Side-chain recognition of a HIT domain-containing protein by an antibody Fv

The starting design is an antibody Fv set against a largely helical surface of a HIT domain-containing protein from Alteromonadaceae. All structures and effects on binding described here are computed, not measured.

Target sequence: MFSLHPQLAKDSTFVCDLELCQLRLINDASYPWCILVPKKEGTVEVTDLTAKEYHQLQLESLQLTRVMQTLFTPKKMNIASLGNMVPQLHVHHIARYESDPAWPRPVWGQASMTVYEEHALKECVSALKSACYSRSFNTSFTRW

Starting design: VH: EVQLVESGGGLVQPGGSLRLSCAASGFTFNIFSLHWVRQAPGKGLEWVGLINHKPPRTIYDPKFQDRATISADNSKNTAYLQMNSLRAEDTAVYYCARLTITPSIYWGQGTLVTVSS VL: DIQMTQSPSSLSASVGDRVTITCRASRDLFNFLNWYQQKPGKAPKVLIYYANNLAEGVPSRFSGSGSGTDYTLTISSLQPEDFATYYCLQYESSPYTFGQGTKVEIK

Backbone model:
């Protein structure tokens, strides 16, 4: 049975379930920042996924990246996995701007988070959720 | 609930300038892009550009980039479109909108700009 | 720039008819396409967002379909209040581009 790591649950807000992954929004308003967490028990490295599951992860990551580019109009997207502190496999998708607090460095190592205002959090989750529940987001992609 | 109200339209001479305002209420202005769209009389819709307010970022249709500036004052929850070097073909109703994939898609009622001698 | 070709430019139909309007893009939109309705003298209003999601408060006779470069708005049973001009919008890449519009007239 899939169980989300307690630290990921603490640091993020649930957005939606996709075919393979759970989509979550990180609780730091400084950056539009999402994670995809494959809903497969015991997954700590990408090599714990089958080839079909890894392909599905990439499809979901690609579509999430497009959604975030449209919603947040970033200068760049950063996509990464870092599992030293939280071993459960999760893939970060971070919208970056020349004016963000960490530019041009990766966001890791920042000492503090900016708390979302309640209205801002709800609107962000709602917009992401609208794109996630589209049939197009969850449709198997046969041409790739 | 959510409301977008454009203002600042009117009659302007060719070669003149105009600043349009879009006052927003009922939503968090900072997270999603606000767009300017125009419609010449009897014609279709034309996208002018967008602003994301936090962090600030603007994107324009290249046709307008040299003479249009989109800005915002977050303390007033208001966005602006500055147009310079106006021509007769800039005569249009100008809308502001939350336009794209959010379930909170709204258009203002528009403000008419007439460019005529 | 993504070119949007909307067809037909106008049509006449009777109340109760099934109406289809298409937009074709010069490249894949990845479903970043909306449909808007505009009545004379009014601002546009959203019908369909992200290719196939019905906007809140829009009657279920409206639906969106398609993928890739070809997208369709369908009105399953045309009503007198559906007399309007319809536009698609692509927002996959800037500049965002509208179709040229389809005017729907009731016979």
């Amino acid at each position: 049975m899939f169980s989300l790591h307690p630290q990921l649950a603490k640091d993020s807000t649930f957005v939606c379930d996709l075919e393979l992954c759970q989509l979550r929004l990180i609780n730091d308003a400084s950056y539009p920042w999402c994670i995809l967490v494959p809903k497969k028990e015991g997954t700590v490295e990408v090599t714990d996924l089958t080839a079909k599951e890894y392909h599905q992860l990439q499809l979901e990551s690609l579509q999430l990246t497009r959604v975030m580019q449209t919603l947040f109009t970033p200068k760049k997207m950063n996509i990464a996995s870092l599992g030293n502190m939280v071993p459960q496999l999760h893939v970060h998708h971070i919208a970056r701007y020349e004016s963000d607090p960490a530019w041009p460095r990766p966001v890791w190592g920042q000492a503090s988070m900016t708390v979302y205002e309640e209205h801002a959090l709800k609107e962000c989750v709602s917009a992401l959720k609208s794109a996630c529940y589209s049939r197009s987001f969850n449709t198997s992609f046969t041409r790739w | 609930e959510v409301q977008l109200v454009e203002s600042g339209g009117g009659l302007v001479q060719p070669g003149g300038s105009l600043r349009l305002s879009c006052a927003a209420s009922g939503f968090t202005f900072n997270i999603f892009s606000l767009h300017w769209v125009r419609q010449a009389p009897g014609k279709g819709l034309e996208w002018v550009g967008l602003i994301n307010h936090k962090p600030p970022r603007t994107i324009y249709d290249p046709k307008f980039q040299d003479r249009a500036t989109i800005s915002a004052d977050n303390s007033k929850n208001t966005a602006y479109l500055q147009m310079n070097s106006l021509r007769a073909e800039d005569t249009a109703v100008y809308y502001c909108a939350r336009l794209t994939i959010t379930p909170s898609i709204y258009w203002g009622q528009g403000t008419l700009v007439t460019v005529s001698s | 720039d993504i070119q949007m070709t909307q067809s037909p430019s106008s049509l006449s139909a009777s109340v109760g008819d099934r109406v289809t309007i298409t937009c074709r893009a010069s490249r894949d939109l990845f479903n970043f396409l909306n449909w808007y309705q505009q009545k004379p003298g009014k601002a546009p209003k959203v019908l369909i967002y992200y290719a196939n999601n019905l906007a809140e408060g829009v009657p279920s006779r409206f639906s969106g379909s398609g993928s890739g470069t070809d997208y369709t708005l369908t009105i399953s049973s045309l009503q007198p209040e559906d007399f309007a001009t319809y536009y698609c919008l692509q927002y996959e890449s800037s500049p965002y581009t509208f179709g040229q519009g389809t005017k729907v007239e009731i016979k």

Binder residues carry the prefix H: (heavy chain) or L: (light chain), and target residues carry none. Numbering runs sequentially along each chain and follows no antibody scheme.

At the centre, H:Ile31, H:Phe32, H:Ile101 and L:Phe32 cover the target's hydrophobic Val67, Leu71 and Phe72. On one flank, CDR-H2 hydrogen-bonds to Phe72 and Thr73 and rests against Tyr97. On the other, the light chain meets Gln63, Arg66, Ser134 and Ser136.

1. As a result of H:L50I and H:I59L, much predicted affinity is lost. In the template (the best design so far), CDR-H2 residue H:Leu50 lies against Thr73, which H:Ile59 only grazes. The mutant cannot be placed reliably. Both edits merely rearrange branching, so shape seems to matter, though neither can be blamed alone.

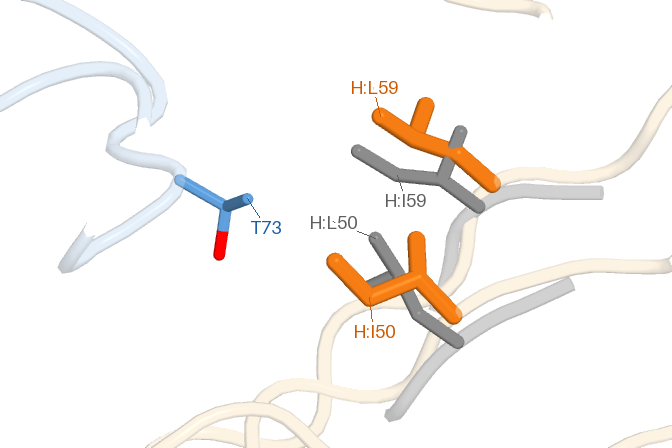
H:L50I and H:I59L beside Thr73, with old side chains gray, new ones orange and target residues blue. These views use one predicted model apiece and draw its polar contacts as dashes; the description keeps to bonds found in a majority of the models.

2. Together, H:T28H and H:I101N seem to diminish predicted affinity sharply. H:Thr28 in CDR-H1 contacts Ala120 and hydrogen-bonds through its backbone to Glu123, while H:Ile101 in CDR-H3 covers Val67 and Leu71. No dependable pose emerges for the mutant. An amide plausibly suits that nonpolar patch poorly, but either edit could be responsible.

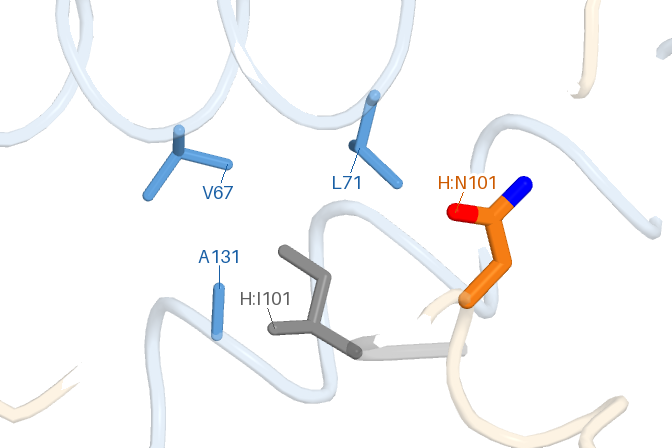
H:I101N laid onto the template's pose, with Val67, Leu71 and Ala131.

3. The H:T28N mutant is predicted to bind the target far worse. Its placement is too uncertain to show what becomes of the Ala120 and Glu123 contacts. Asparagine is polar like threonine but lacks its methyl group and β-branch, suggesting that polarity alone is insufficient.

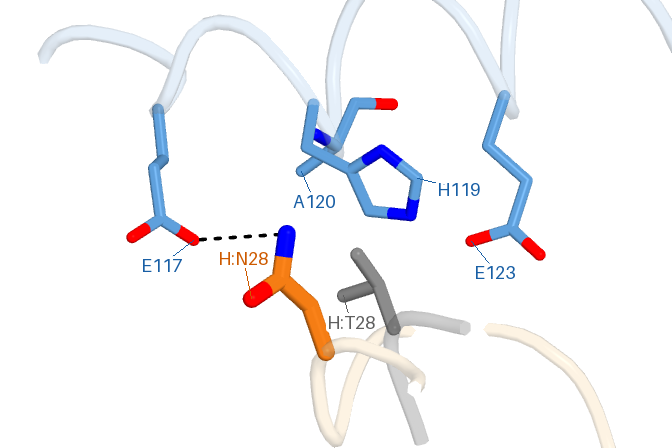
H:T28N with Glu117, His119, Ala120 and Glu123.

4. The H:T28L mutant looks like a step backward in predicted binding. Leucine gives up Ala120 and Glu123 and only brushes Glu117, and the bond from L:Tyr50 to Gln63 also disappears. Since both polar and nonpolar replacements fare worse, threonine's compact shape may be what fits.

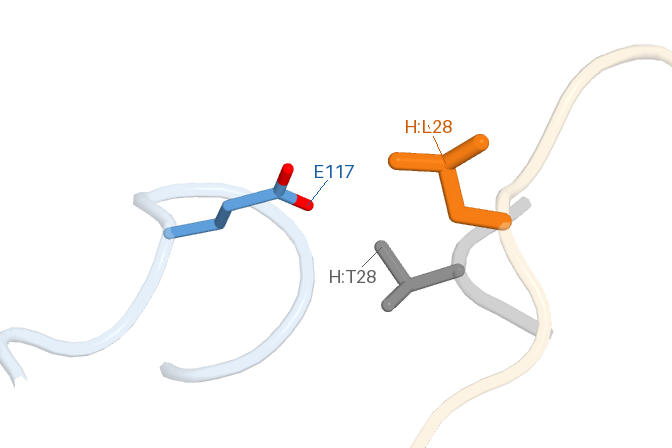
H:T28L near Glu117, with the template laid onto the mutant's pose.

5. Following H:I101Y and L:Y50I, the Fv is expected to bind much more weakly. One edit puts a bulky ring where isoleucine meets Val67 and Leu71. The other removes the CDR-L2 tyrosine that bonds to Gln63 and lies on Ala131 and Ser134. Without a trustworthy pose, crowding and lost contacts both remain possible causes.

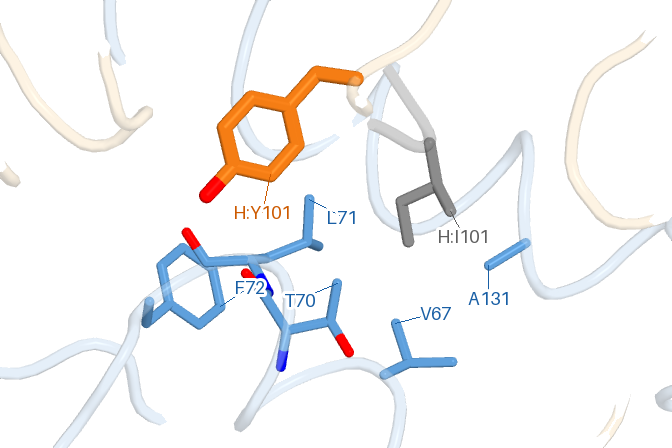
H:I101Y laid onto the template's pose, with Val67, Thr70, Leu71, Phe72 and Ala131.

6. As a result of H:I31V, computed affinity is lost. This CDR-H1 isoleucine spans Phe72 and Ala120, whereas valine, one carbon smaller, keeps only Phe72. The extra reach appears to be useful.

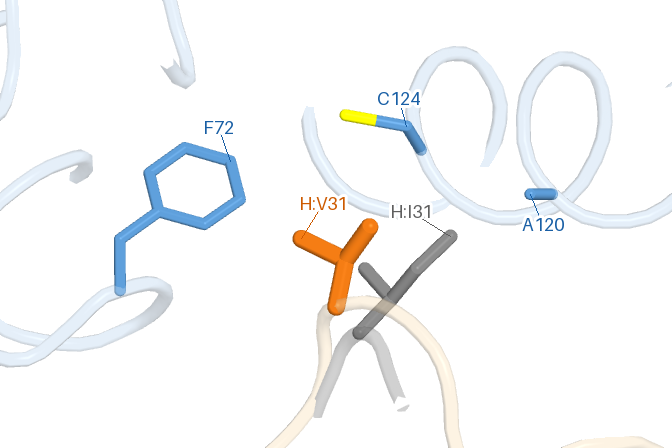
H:I31V with Phe72, Ala120 and Cys124.

7. H:P55Y seems to enhance modelled affinity. Proline and tyrosine both meet Tyr97 from CDR-H2, but the aromatic ring probably offers it a broader face. Elsewhere, H:Pro103 gains contact with Ser126. This mutant becomes the template.

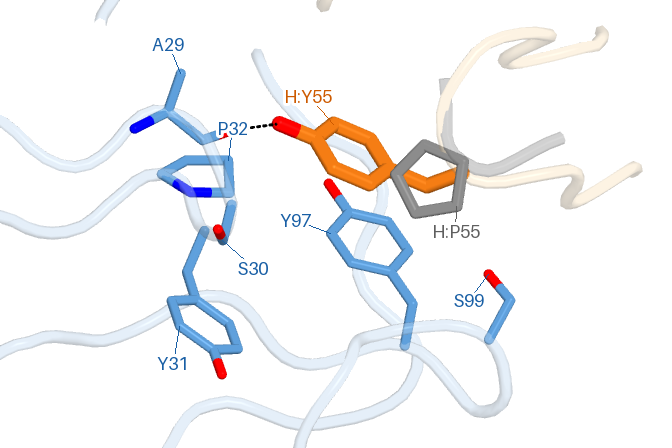
H:P55Y with Ala29, Ser30, Tyr31, Pro32, Tyr97 and Ser99.

8. The H:F32L mutant is predicted to bind about as well as the template. In CDR-H1, phenylalanine lies on Glu123 and Ala127, while leucine keeps Glu123 and trades Ala127 for Leu71 and Phe72. Either hydrophobic side chain apparently serves. New contacts elsewhere, including H:Ile31 with Pro32, bring no net benefit, and the edit is not kept.

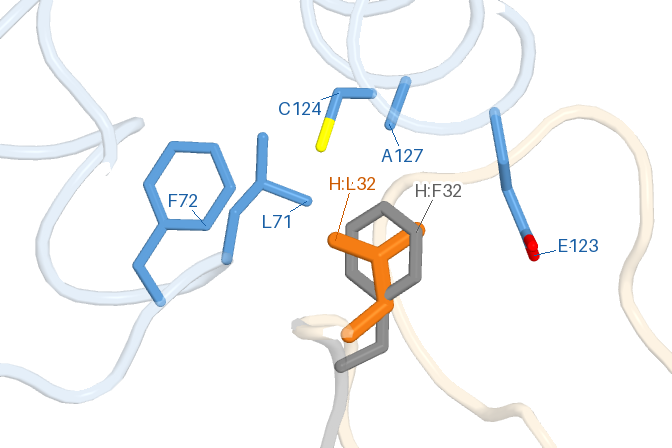
H:F32L with Leu71, Phe72, Glu123, Cys124 and Ala127.

9. The mutant carrying H:R57E and L:F30E looks like a setback for predicted binding. H:Arg57 bonds to the Thr73 backbone and touches Pro74, whereas glutamate lies on Tyr97, close to the like-charged Glu98. In CDR-L1, L:Glu30 replaces packing against Arg66 with a salt bridge. Repulsion and lost contacts may outweigh that bridge, but the two edits cannot be weighed separately.

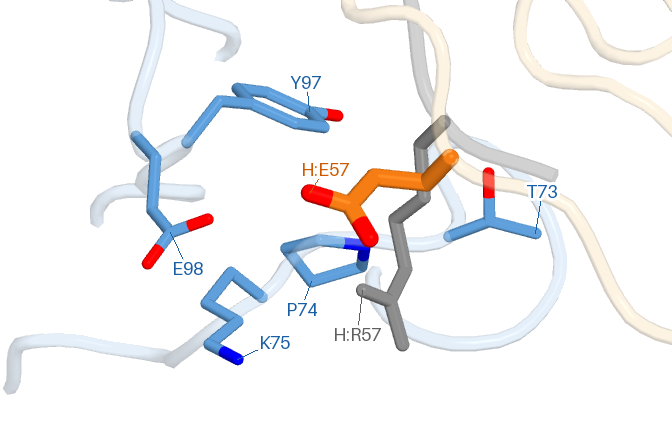
H:R57E with Thr73, Pro74, Lys75, Tyr97 and Glu98.

10. Following H:R57H, the Fv is expected to bind about as strongly as before. Histidine leaves Thr73 and Pro74 for Lys75 and Tyr97, and the H:Tyr55 backbone gains a hydrogen bond to Ser99. These contacts may compensate for the lost bond to Thr73. The template retains arginine.

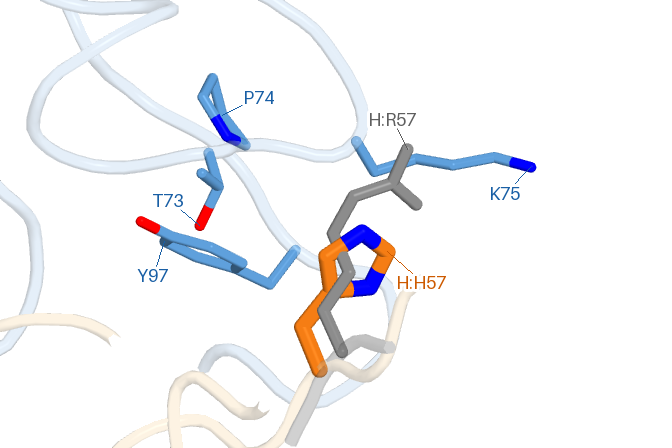
H:R57H with Thr73, Pro74, Lys75 and Tyr97.

11. As a result of H:T102W, predicted affinity is neither gained nor lost. The CDR-H3 threonine only skims Leu71 and Ala127, and tryptophan likewise skims Ser126, Ala127 and Ser130. The large ring seems to find no pocket and is not carried forward.

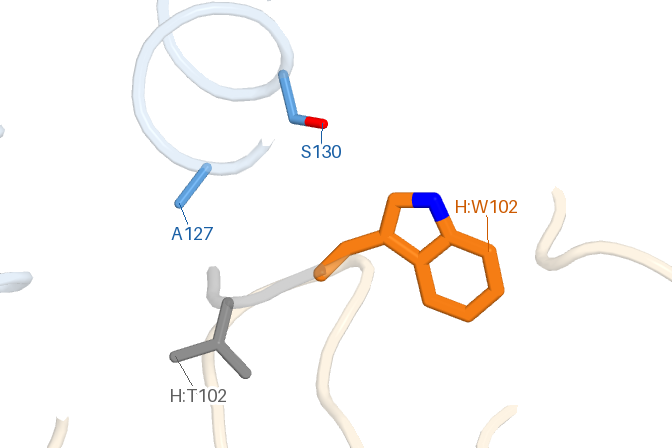
H:T102W with Ala127 and Ser130.

12. H:R57G seems to diminish computed affinity. The Thr73 bond and Pro74 contact vanish, and glycine, unlike histidine, offers nothing lasting in exchange. The position apparently needs a side chain that reaches the target, and glycine may also loosen the loop.

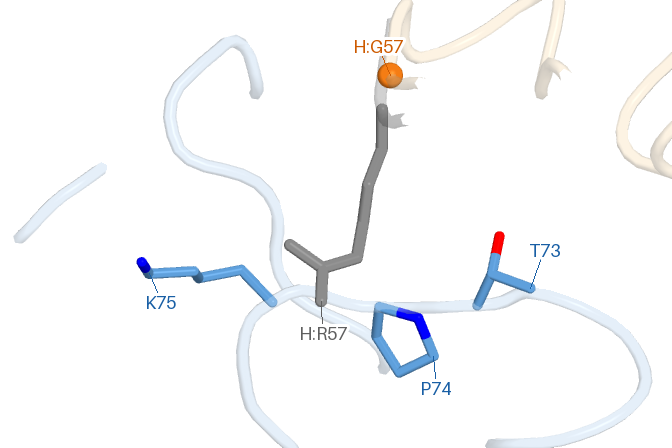
H:R57G with Thr73, Pro74 and Lys75.

13. The H:S104D mutant is predicted to bind the target better. Local contacts do not explain this, since the CDR-H3 serine hardly reaches Glu123 and aspartate has no consistent target partner. Elsewhere, H:Ile101 gains Thr70, the L:Phe30 backbone bonds to Gln63 and L:Asn31 bonds to Thr139, while H:Pro103 leaves Ser126. The effect may be an indirect one on how the Fv sits. This mutant becomes the template.

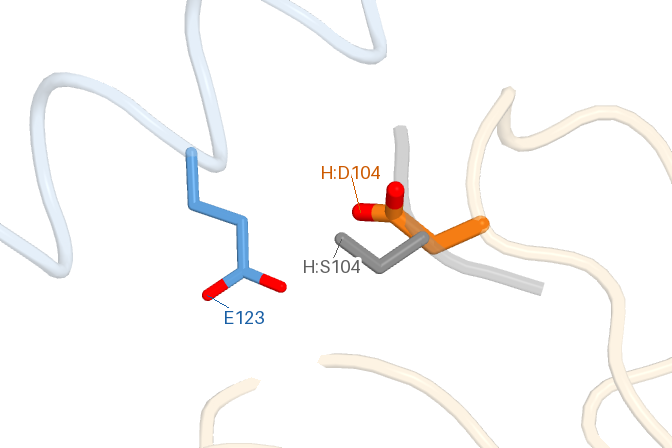
H:S104D with Glu123.

14. The L:F30I mutant looks like a long step backward in modelled binding. Isoleucine still meets Arg66 and adds Phe141, but the backbone bond to Gln63 goes, as do the bonds from neighbouring L:Asn31 to Ser136 and Thr139. A flat ring against arginine may seat CDR-L1 better than a branched chain does.

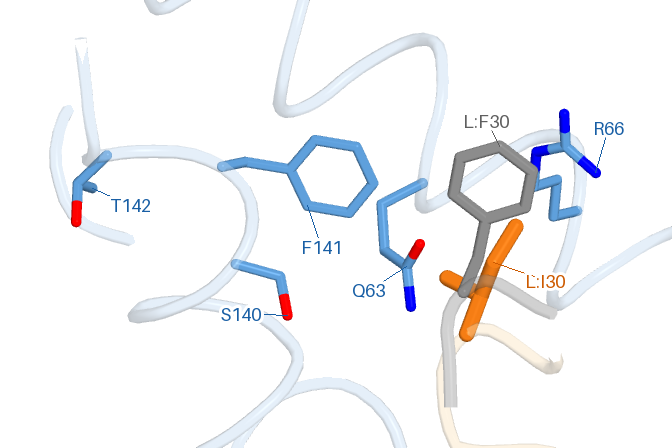
L:F30I with Gln63, Arg66, Ser140, Phe141 and Thr142.

15. Following H:P103T, predicted binding is about as strong as before. Proline rests on Ser130, whereas threonine makes no persistent contact, and H:Ile101 shifts from Thr70 to Val67. The proline's contact seems dispensable, but the template is left unchanged.

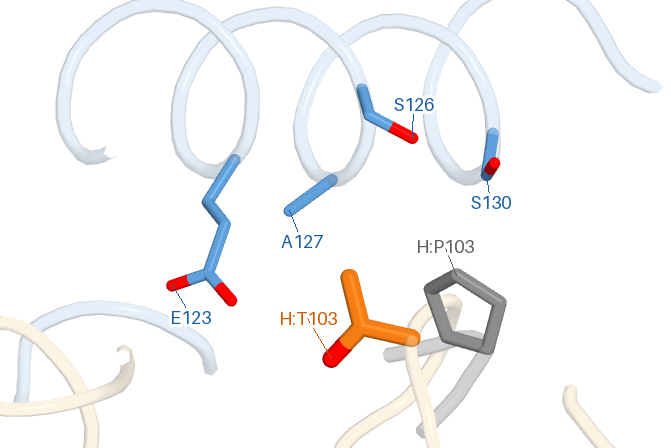
H:P103T with Glu123, Ser126, Ala127 and Ser130.

16. As a result of H:Y55I, a great deal of computed affinity is lost. Tyrosine touches both Pro32 and Tyr97 in this template, and isoleucine keeps only Tyr97. The light chain also loses contacts with Gln63, Thr139 and Ser140. Tyrosine's advantage over both proline and isoleucine suggests that its ring supplies more than hydrophobicity.

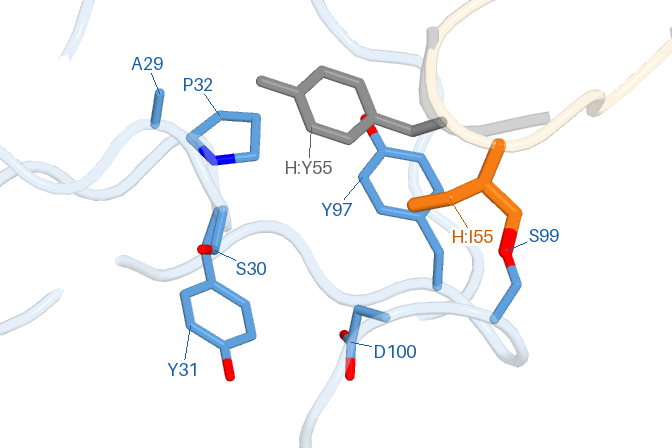
H:Y55I with Ala29, Ser30, Tyr31, Pro32, Tyr97, Ser99 and Asp100.

17. Together, L:F30Y and L:Y91L seem to enhance predicted affinity. L:Tyr30 keeps a ring against Arg66 but lacks the backbone bond to Gln63, so that bond appears inessential. In CDR-L3, the packing of L:Tyr91 against Thr70 gives way to a hydrogen bond from the L:Leu91 backbone. Other residues gain packing at Ser130, Ser134 and Ser136, while H:Ile101 leaves Leu71. Neither edit can be credited alone, and both are kept.

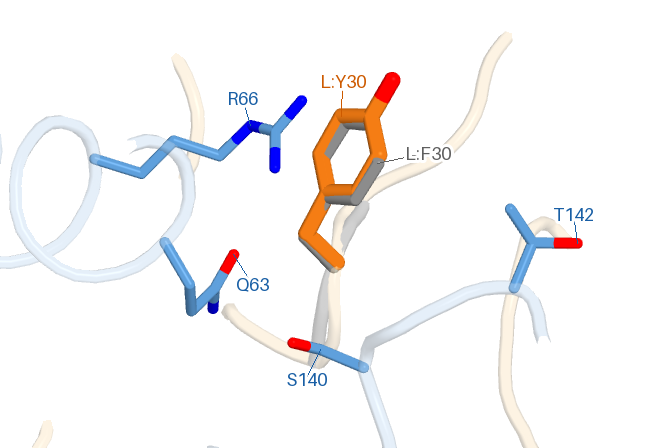
L:F30Y with Gln63, Arg66, Ser140 and Thr142.

The best design overall carries H:P55Y, H:S104D, L:F30Y and L:Y91L. Its interface is modelled with confidence, and it is predicted to bind far better than the starting design.

Final design: VH: EVQLVESGGGLVQPGGSLRLSCAASGFTFNIFSLHWVRQAPGKGLEWVGLINHKYPRTIYDPKFQDRATISADNSKNTAYLQMNSLRAEDTAVYYCARLTITPDIYWGQGTLVTVSS VL: DIQMTQSPSSLSASVGDRVTITCRASRDLYNFLNWYQQKPGKAPKVLIYYANNLAEGVPSRFSGSGSGTDYTLTISSLQPEDFATYYCLQLESSPYTFGQGTKVEIK

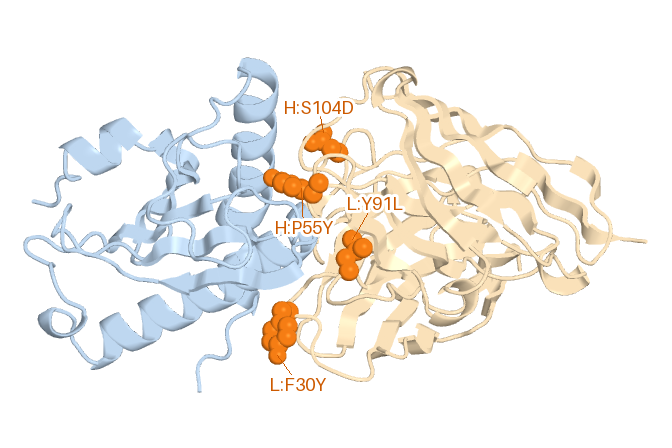
The final complex, with the target pale blue, the binder pale orange and side chains that differ from the start as orange spheres.

Against this target, the predictions favor a hydrophobic centre with an aromatic ring on each flank. The centre takes H:Ile31 on Phe72, H:Ile101 near Val67 and either phenylalanine or leucine at H:32, with compact H:Thr28 beside Glu123. The flanks take H:Tyr55 against Tyr97 and phenylalanine or tyrosine at L:30 against Arg66. Arginine or histidine suits H:57, aspartate is favored at H:104 despite making no steady contact, and L:Leu91 does well when paired with L:Tyr30. H:102 and H:103 tolerate the replacements tried.

The predictions disfavor asparagine or leucine at H:28, a shorter side chain at H:31, glycine at H:57, and isoleucine in place of either flanking ring. On the weaker evidence of paired edits, they also favor leaving H:Leu50, H:Ile59, H:Ile101 and L:Tyr50 alone and keeping negative charge away from Glu98.